A binder for this site on a DUF4625 domain-containing protein from Flavobacteriaceae had to satisfy mixed chemistry: β-strands offering backbone hydrogen bonds, aromatic rings that are costly to leave in water, and lysines and an arginine that are costly to bury.

The target sequence: MKKLMYLSVVSVIMALTACNKDEVNESMDFQQDEKTGQVEIIDSKENKNLVIGIAPGLYGPKKVKALKNVTYAYHGHPTALNNIPPNKRRYKIYFQVKNPAKPDVEWDPVDSFEVDSNITSLKFPKFGTNNKAKWRIIYSMYHKNNSFFTYSFKKKVTVINN

The starting 64-residue minibinder: LLERLRRALERFRRFLRGDDDDDNAAIPMVFDAEQFTPEDREVLEEFDEERRRYLGDPPAPPPQ

In silico complex, binder last:
Amino acid sequence: MKKLMYLSVVSVIMALTACNKDEVNESMDFQQDEKTGQVEIIDSKENKNLVIGIAPGLYGPKKVKALKNVTYAYHGHPTALNNIPPNKRRYKIYFQVKNPAKPDVEWDPVDSFEVDSNITSLKFPKFGTNNKAKWRIIYSMYHKNNSFFTYSFKKKVTVINN
Amino acid sequence: LLERLRRALERFRRFLRGDDDDDNAAIPMVFDAEQFTPEDREVLEEFDEERRRYLGDPPAPPPQ
Repeated sequence: MKKLMYLSVVSVIMALTACNKDEVNESMDFQQDEKTGQVEIIDSKENKNLVIGIAPGLYGPKKVKALKNVTYAYHGHPTALNNIPPNKRRYKIYFQVKNPAKPDVEWDPVDSFEVDSNITSLKFPKFGTNNKAKWRIIYSMYHKNNSFFTYSFKKKVTVINN
Repeated sequence: LLERLRRALERFRRFLRGDDDDDNAAIPMVFDAEQFTPEDREVLEEFDEERRRYLGDPPAPPPQ
């Protein structure tokens, strides 16, 4: 069984330098044994030093190109942070797409990942045959021992497939 | 407690199913799992169904 391996793979996928340097992109172009339409998590880490006084929420770009490294930041509500000790905090990111062929306004789940922290760098895949895809991210912080103690934010993201 | 759980389920459904334009719309859930009673079971199973359907989460596995 590979349950532990899924968690390990999500938490350790890391680009050494998440910039436009040329050393990172080589190995990702050859991954064809997984579905190529999957979200790629690059890394996840905590950074509390730079953001003071910002309102709770999910921050990051609303319009992105597929296959480009982007970063999303979860800023927790003080009440949730005060009630979940740092060693009990767990994070999960969900990725959904809108299917315009469905008459109901529903979001289709595509991927989800347990991530290490409140800041996550990732790449969206090219998805569908249109020039753009409508995605939604849900970024959740939860108590490791209580799945009914959670605080989640959602954000719509347009991903350009070009 | 049960009425608070039912209202939380309705908010959860709107959060998951909504196509509203609210950036940073939030869904807090703050329940002490140790205080759940057998009467809460049906509502808790509906929470698991919503998570599975819209988030792709599996229901919590039975403890072994």

Structures and effects on binding alike came from computational prediction, and none was measured. The binder began with two helices and a short strand, which paired with the target's strand around T150 to K154. Each candidate was made from the best design so far, the parent, and compared with it.

The first candidate carried L16Q, in the binder's first helix, where leucine's backbone hydrogen-bonded to target R136. The modelled interface deteriorated, and the binder could not be placed reliably. Glutamine has the same backbone groups, so the leucine side chain may have mattered for holding the helix in position.

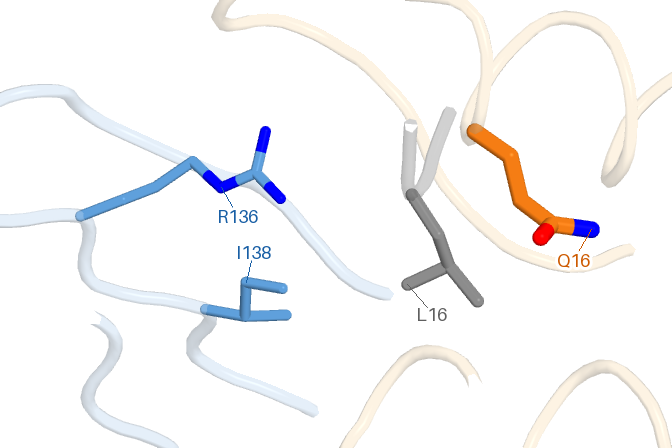
L16Q near target R136 and I138, with the old side chain gray, the new one orange and target residues blue. In every panel, a dashed line is a polar contact in that particular model; the text counts only contacts that most of the models share.

D32Y replaced a binder loop aspartate that only grazed target N146. Predicted affinity was lower, with no dependable binding geometry. So faint a contact did not explain the loss, though aspartate may have helped shape the turn after the strand.

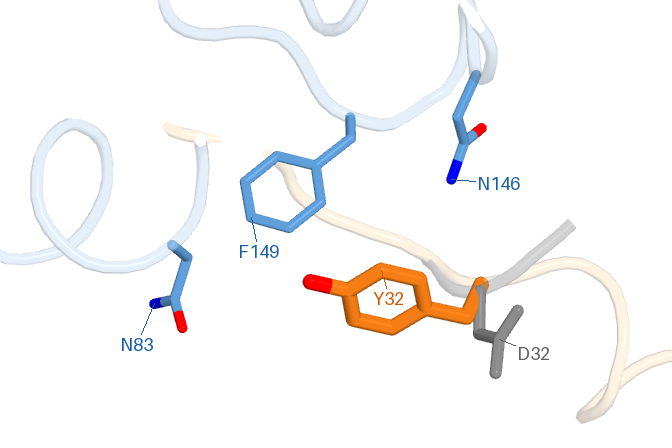
D32Y, overlaid on the parent's pose, with target N83, N146 and F149.

F15Y, D19F, F36L and R53E came together. Binder F15 had packed against target I138 and S152 to K154, D19 had formed a salt bridge with target K98, F36 had leaned on target F148, and R53 had brushed target P109. This candidate was expected to be a much weaker binder, and its placement was uncertain. Aromatic packing and charge had both changed, so no single mutation could be blamed.

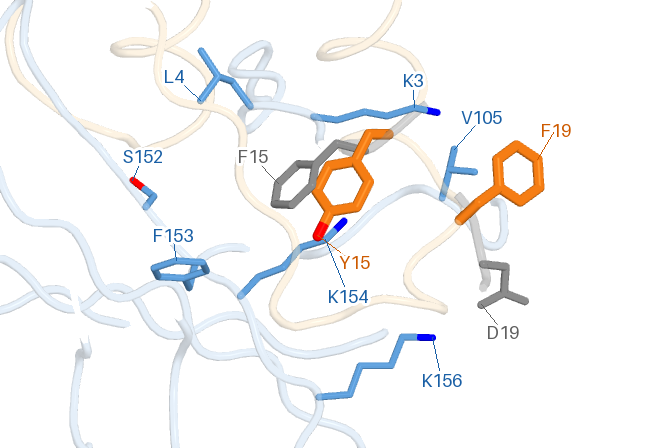
F15Y and D19F with target residues including S152, F153, K154 and K156.

A25S added a hydroxyl just before the binder's strand, where alanine packed on target K154 and paired with its backbone. Predicted affinity was essentially unchanged. Serine only skimmed target S152 to K154, but binder D23 gained a hydrogen bond to the backbone of target K156, and binder R51 settled against target F148. Losses and gains seemed to cancel, and the parent was kept.

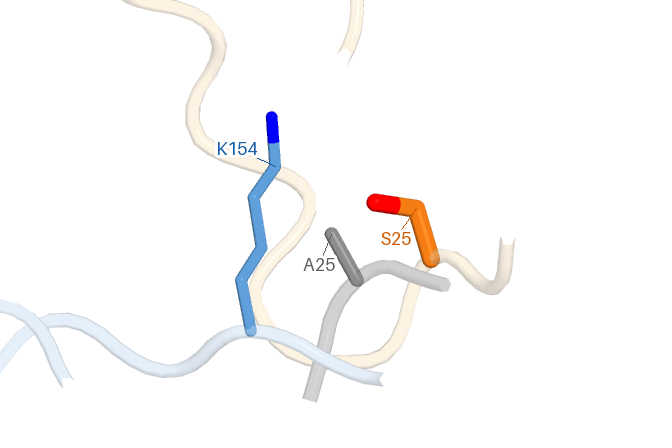
A25S beside target K154.

In the binder's second helix, Y54V changed a tyrosine whose backbone hydrogen-bonded to target Q96. The modelled interface deteriorated and no convincing complex emerged. Valine is smaller and a poor helix former, and may have unsettled the backbone that made this bond.

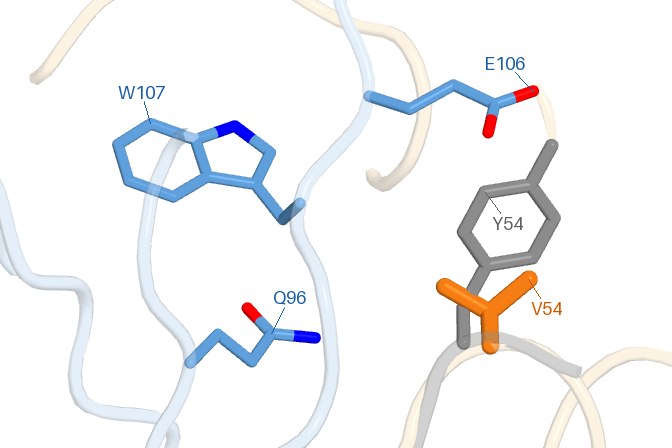
Y54V, overlaid on the parent's pose, with target Q96, E106 and W107.

I27V trimmed one carbon from a binder strand residue that packed on target S152 and paired with its backbone. Predicted affinity was higher, and this candidate became the parent. V27 paired with target T150 instead, suggesting that the strand had slid by two residues. Binder D21 gained a salt bridge with target K62, while binder D23 and D48 packed on target K154 and F148, respectively. Valine suits a strand well, but the benefit may have come from this wider rearrangement.

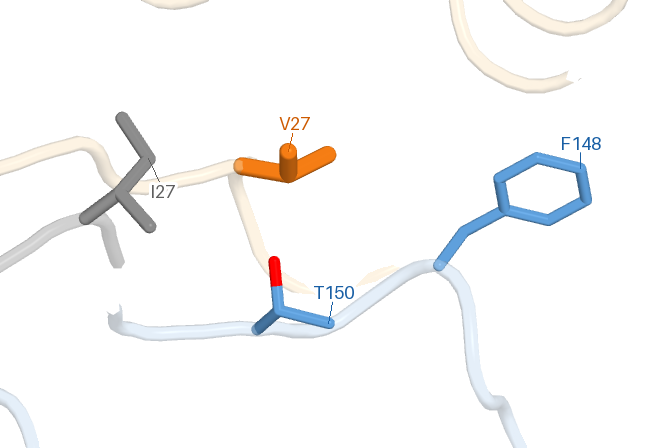
I27V with target F148 and T150, the old binder overlaid on the new pose.

D57F altered the loop after the binder's second helix, where aspartate formed a salt bridge with target K92 and both hydrogen-bonded to and packed on target Y94. Predicted affinity was far lower, with no trustworthy pose. Phenylalanine could in principle stack on a tyrosine, but it supplies neither the charge nor the hydrogen-bond acceptor that this spot appeared to need.

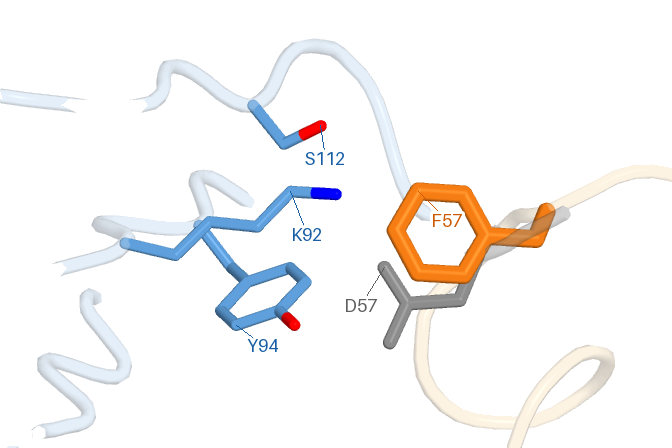
D57F, overlaid on the parent's pose, with target K92, Y94 and S112.

Another candidate combined G18E, D48V, Y54I and A60F. In the parent, the backbone of G18 bonded to target R136 and K154, that of Y54 bonded to target Q96, and D48 and A60 rested on target F148. The modelled interface deteriorated sharply, leaving the binder's position unresolved. Losing a flexible glycine and putting two β-branched residues into a helix were both plausible causes, but were not separated.

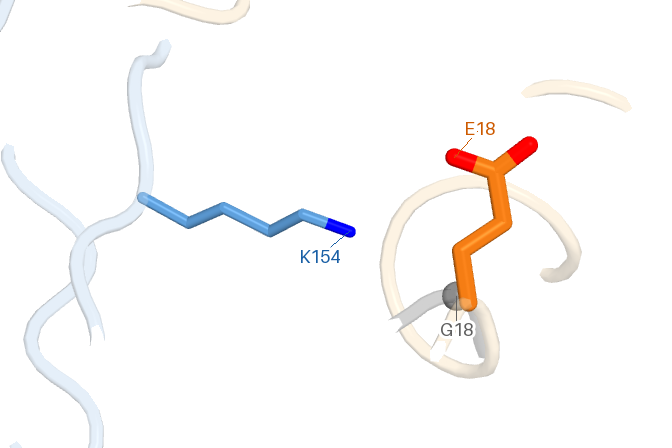
G18E beside target K154.

A25T returned to binder A25, now paired with the backbone of target S152. The candidate was expected to be a weaker binder. The pose moved, and threonine kept only a glancing contact with that serine. Since A25S had been tolerated, albeit in an earlier parent, threonine's extra methyl may have been the obstacle.

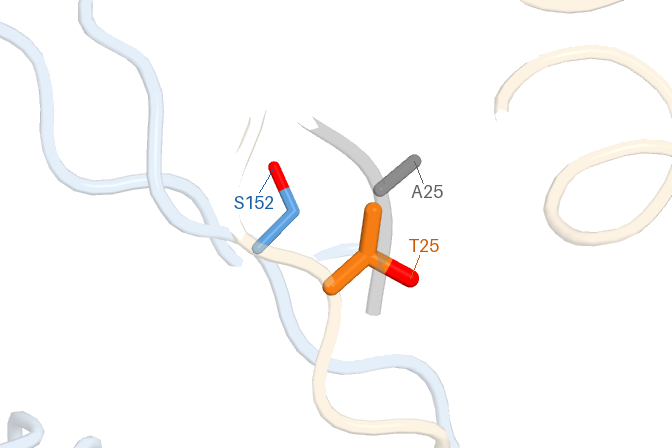
A25T with target S152, the old binder overlaid on the new pose.

L55K put a charge on the binder's second helix, where leucine packed against target Y94. Predicted affinity fell steeply, and the binder found no well-defined position. Lysine probably fitted badly because covering the ring would strip water from its charged tip, on an already basic surface.

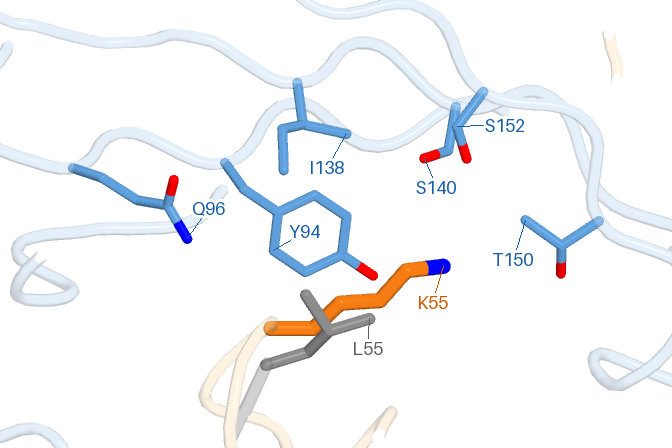
L55K with target residues including Y94, Q96 and I138.

N24E, R53L, Y54R and A60V were introduced as a group. Binder N24 and R53 had lightly touched target F153 and P109, respectively, Y54 had made its backbone bond to target Q96, and A60 had lain against target F148. This was expected to be a far weaker binder, and no reliable arrangement was found. The result fitted a preference for tyrosine at 54 without isolating it.

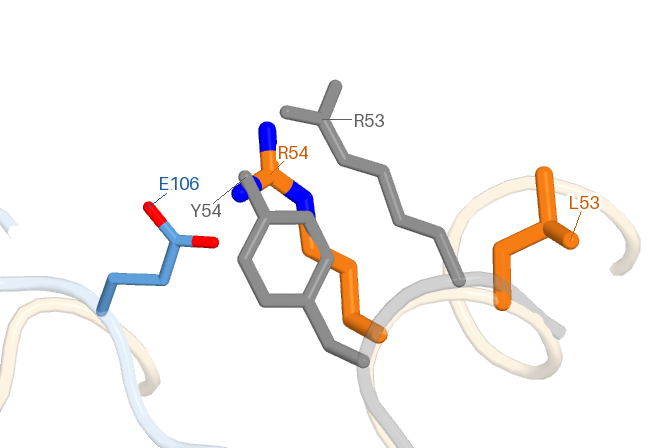
Y54R and R53L near target E106.

G18Y, A26Y, D48I and D57W each brought in a bulkier side chain. Binder G18 had bonded through its backbone to target R136 and K154, A26 had packed on target Y151, D48 on target F148, and D57 had engaged target K92 and Y94. The modelled interface deteriorated badly and the pose became uncertain. Losing D57 might have sufficed, judging from D57F, though crowding at 26 was also possible.

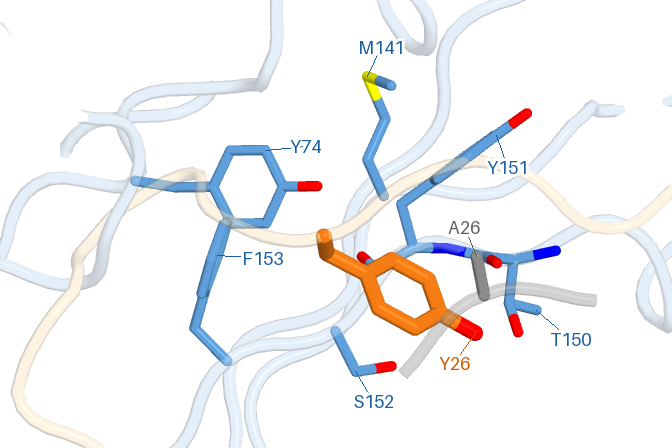
A26Y, overlaid on the parent's pose, with target residues including Y151, S152 and F153.

R51D reversed a charge in the binder's second helix, where arginine hydrogen-bonded to the backbone of target S147 and packed on target F148. Predicted affinity was much lower, without a credible docking position. Aspartate is short and cannot donate a hydrogen bond to a carbonyl, so it likely served neither role.

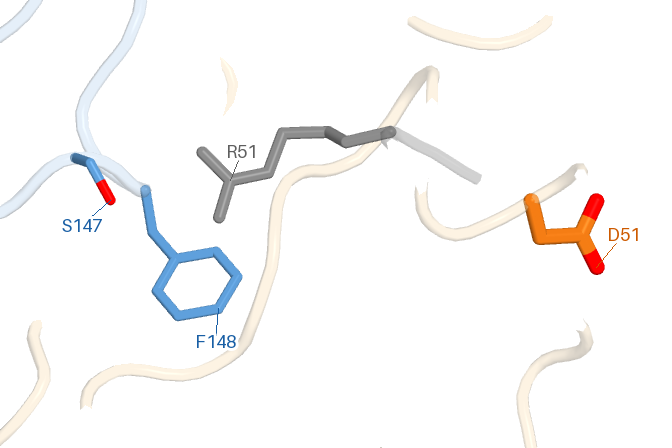
R51D, overlaid on the parent's pose, with target S147 and F148.

D20T, A26G, V30N and A60E followed. Binder D20 and V30 had been in marginal contact with target K154 and F149, respectively, while A26 packed on target Y151 and A60 on target F148. The modelled interface deteriorated greatly. In a shifted pose, T20 hydrogen-bonded to target K154, and N30 paired with target F148 and packed on F149. However, G26 and E60 made only faint contacts, and binder G18, D19 and D21 lost their links to target R136, K156 and K62, respectively. The new bonds apparently could not offset these losses.

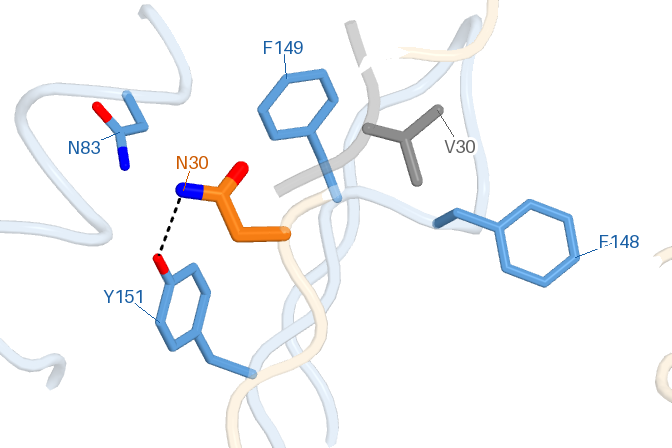
V30N with target N83, F148, F149 and Y151, the old binder overlaid on the new pose.

R51F offered a ring in place of the binder arginine that touched target S147 and F148. Predicted affinity was lower. F51 made no lasting contact, the binder moved, and its D19, D21 and D23 lost contacts, although D23 picked up a salt bridge with target K62. Together with R51D, this suggested that the position needed a long hydrogen-bond donor.

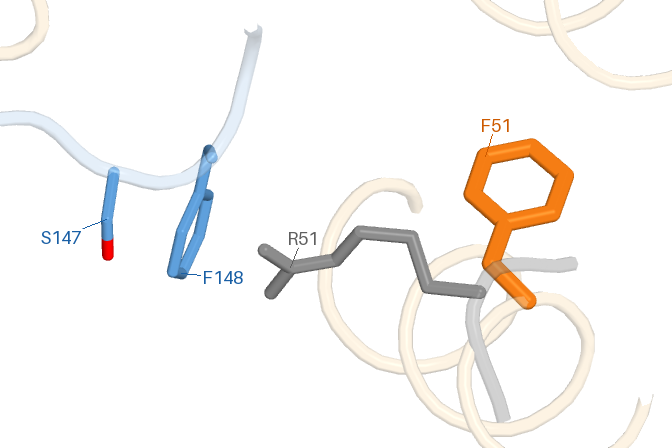
R51F with target S147 and F148.

P28L, M29L, V30A and A33P rewrote the binder's strand and the loop beyond it. The first three residues had only grazed target F149, and A33 had no persistent contact. The modelled interface improved, and all four mutations were carried forward. L28 packed on target Y151, L29 on target F148 and T150, A30 on target F149, and P33 on target F148. The backbones of L29 and A30 paired with target T150 and F148, and binder A25 again paired with target K154, as in the starting alignment. Binder D23 formed a salt bridge with target K155, while some other acidic loop contacts were lost. Removing a strand proline may have helped the pairing, but no mutation was tested alone.

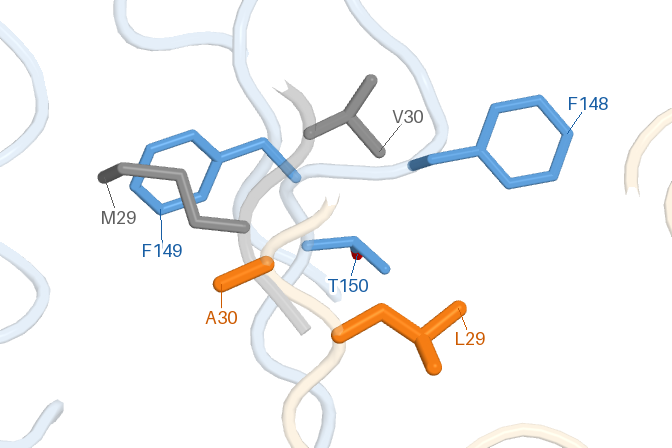
M29L and V30A with target F148, F149 and T150, the old binder overlaid on the new pose.

E45R reversed the charge of a residue in the binder's second helix that had no regular contact with the target. The candidate was expected to be a stronger binder and became the parent. R45 made no steady contact either, but nearby binder F47 now packed on target F148. The effect was presumably indirect, and the contacts did not reveal how it arose.

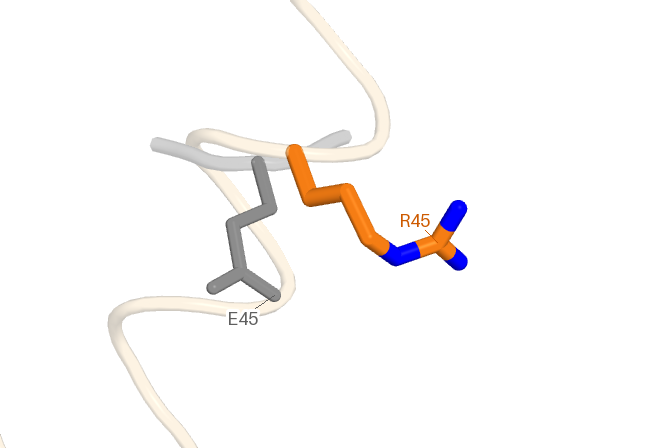
E45R, with no target residue close enough to be drawn.

F15Y, A25G, L29E and F31D were made together. Binder F15 had packed on target I138 and S152 to K154, while A25, L29 and F31 had paired with the backbones of target K154, T150 and F148, respectively. L29 had also covered target F148. Predicted affinity dropped drastically, and the complex was poorly defined. Two acids in place of hydrophobic residues may have disrupted the strand, though the other mutations could also have contributed.

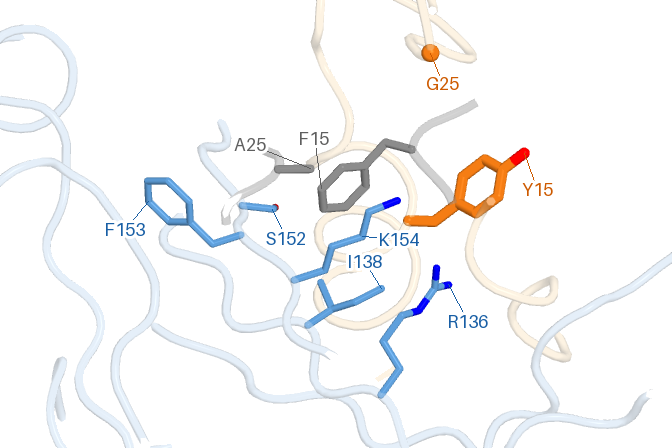
F15Y and A25G, overlaid on the parent's pose, with target R136, I138 and S152 to K154.

The best design overall carried I27V, P28L, M29L, V30A, A33P and E45R. Its interface was confidently modelled, and its predicted affinity was far higher than at the start.

Its sequence: LLERLRRALERFRRFLRGDDDDDNAAVLLAFDPEQFTPEDREVLREFDEERRRYLGDPPAPPPQ

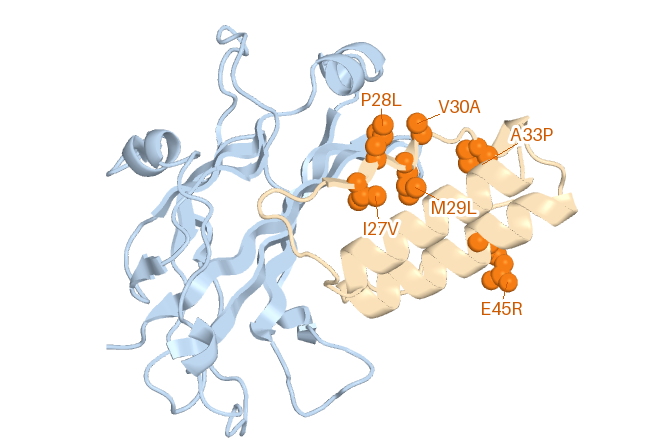
The final complex, with the target pale blue, the binder pale orange and side chains that differ from the start as orange spheres.

The predictions favored a binder whose residues 25 to 31 paired with the backbone of target F148 to K154. That stretch did best with alanine at 25, 26 and 30, valine at 27 and leucine at 28 and 29, covering the target's aromatic side chains. Binder F15 packed over target I138 and F153, L16 sat by target R136, and binder L44, F47 and D48 gathered around target F148, with arginine at 45 helping indirectly. The second helix and its tail favored a long donor at R51 for target S147, tyrosine at 54, a hydrophobic L55 against target Y94, and an acidic D57 for target K92 and Y94. Binder D23 complemented target K62 and K155. The changes to avoid were charge at 55, aromatic replacements for D32, R51 or D57, an acid at 51, glutamine at 16, and β-branched side chains at 25 or 54.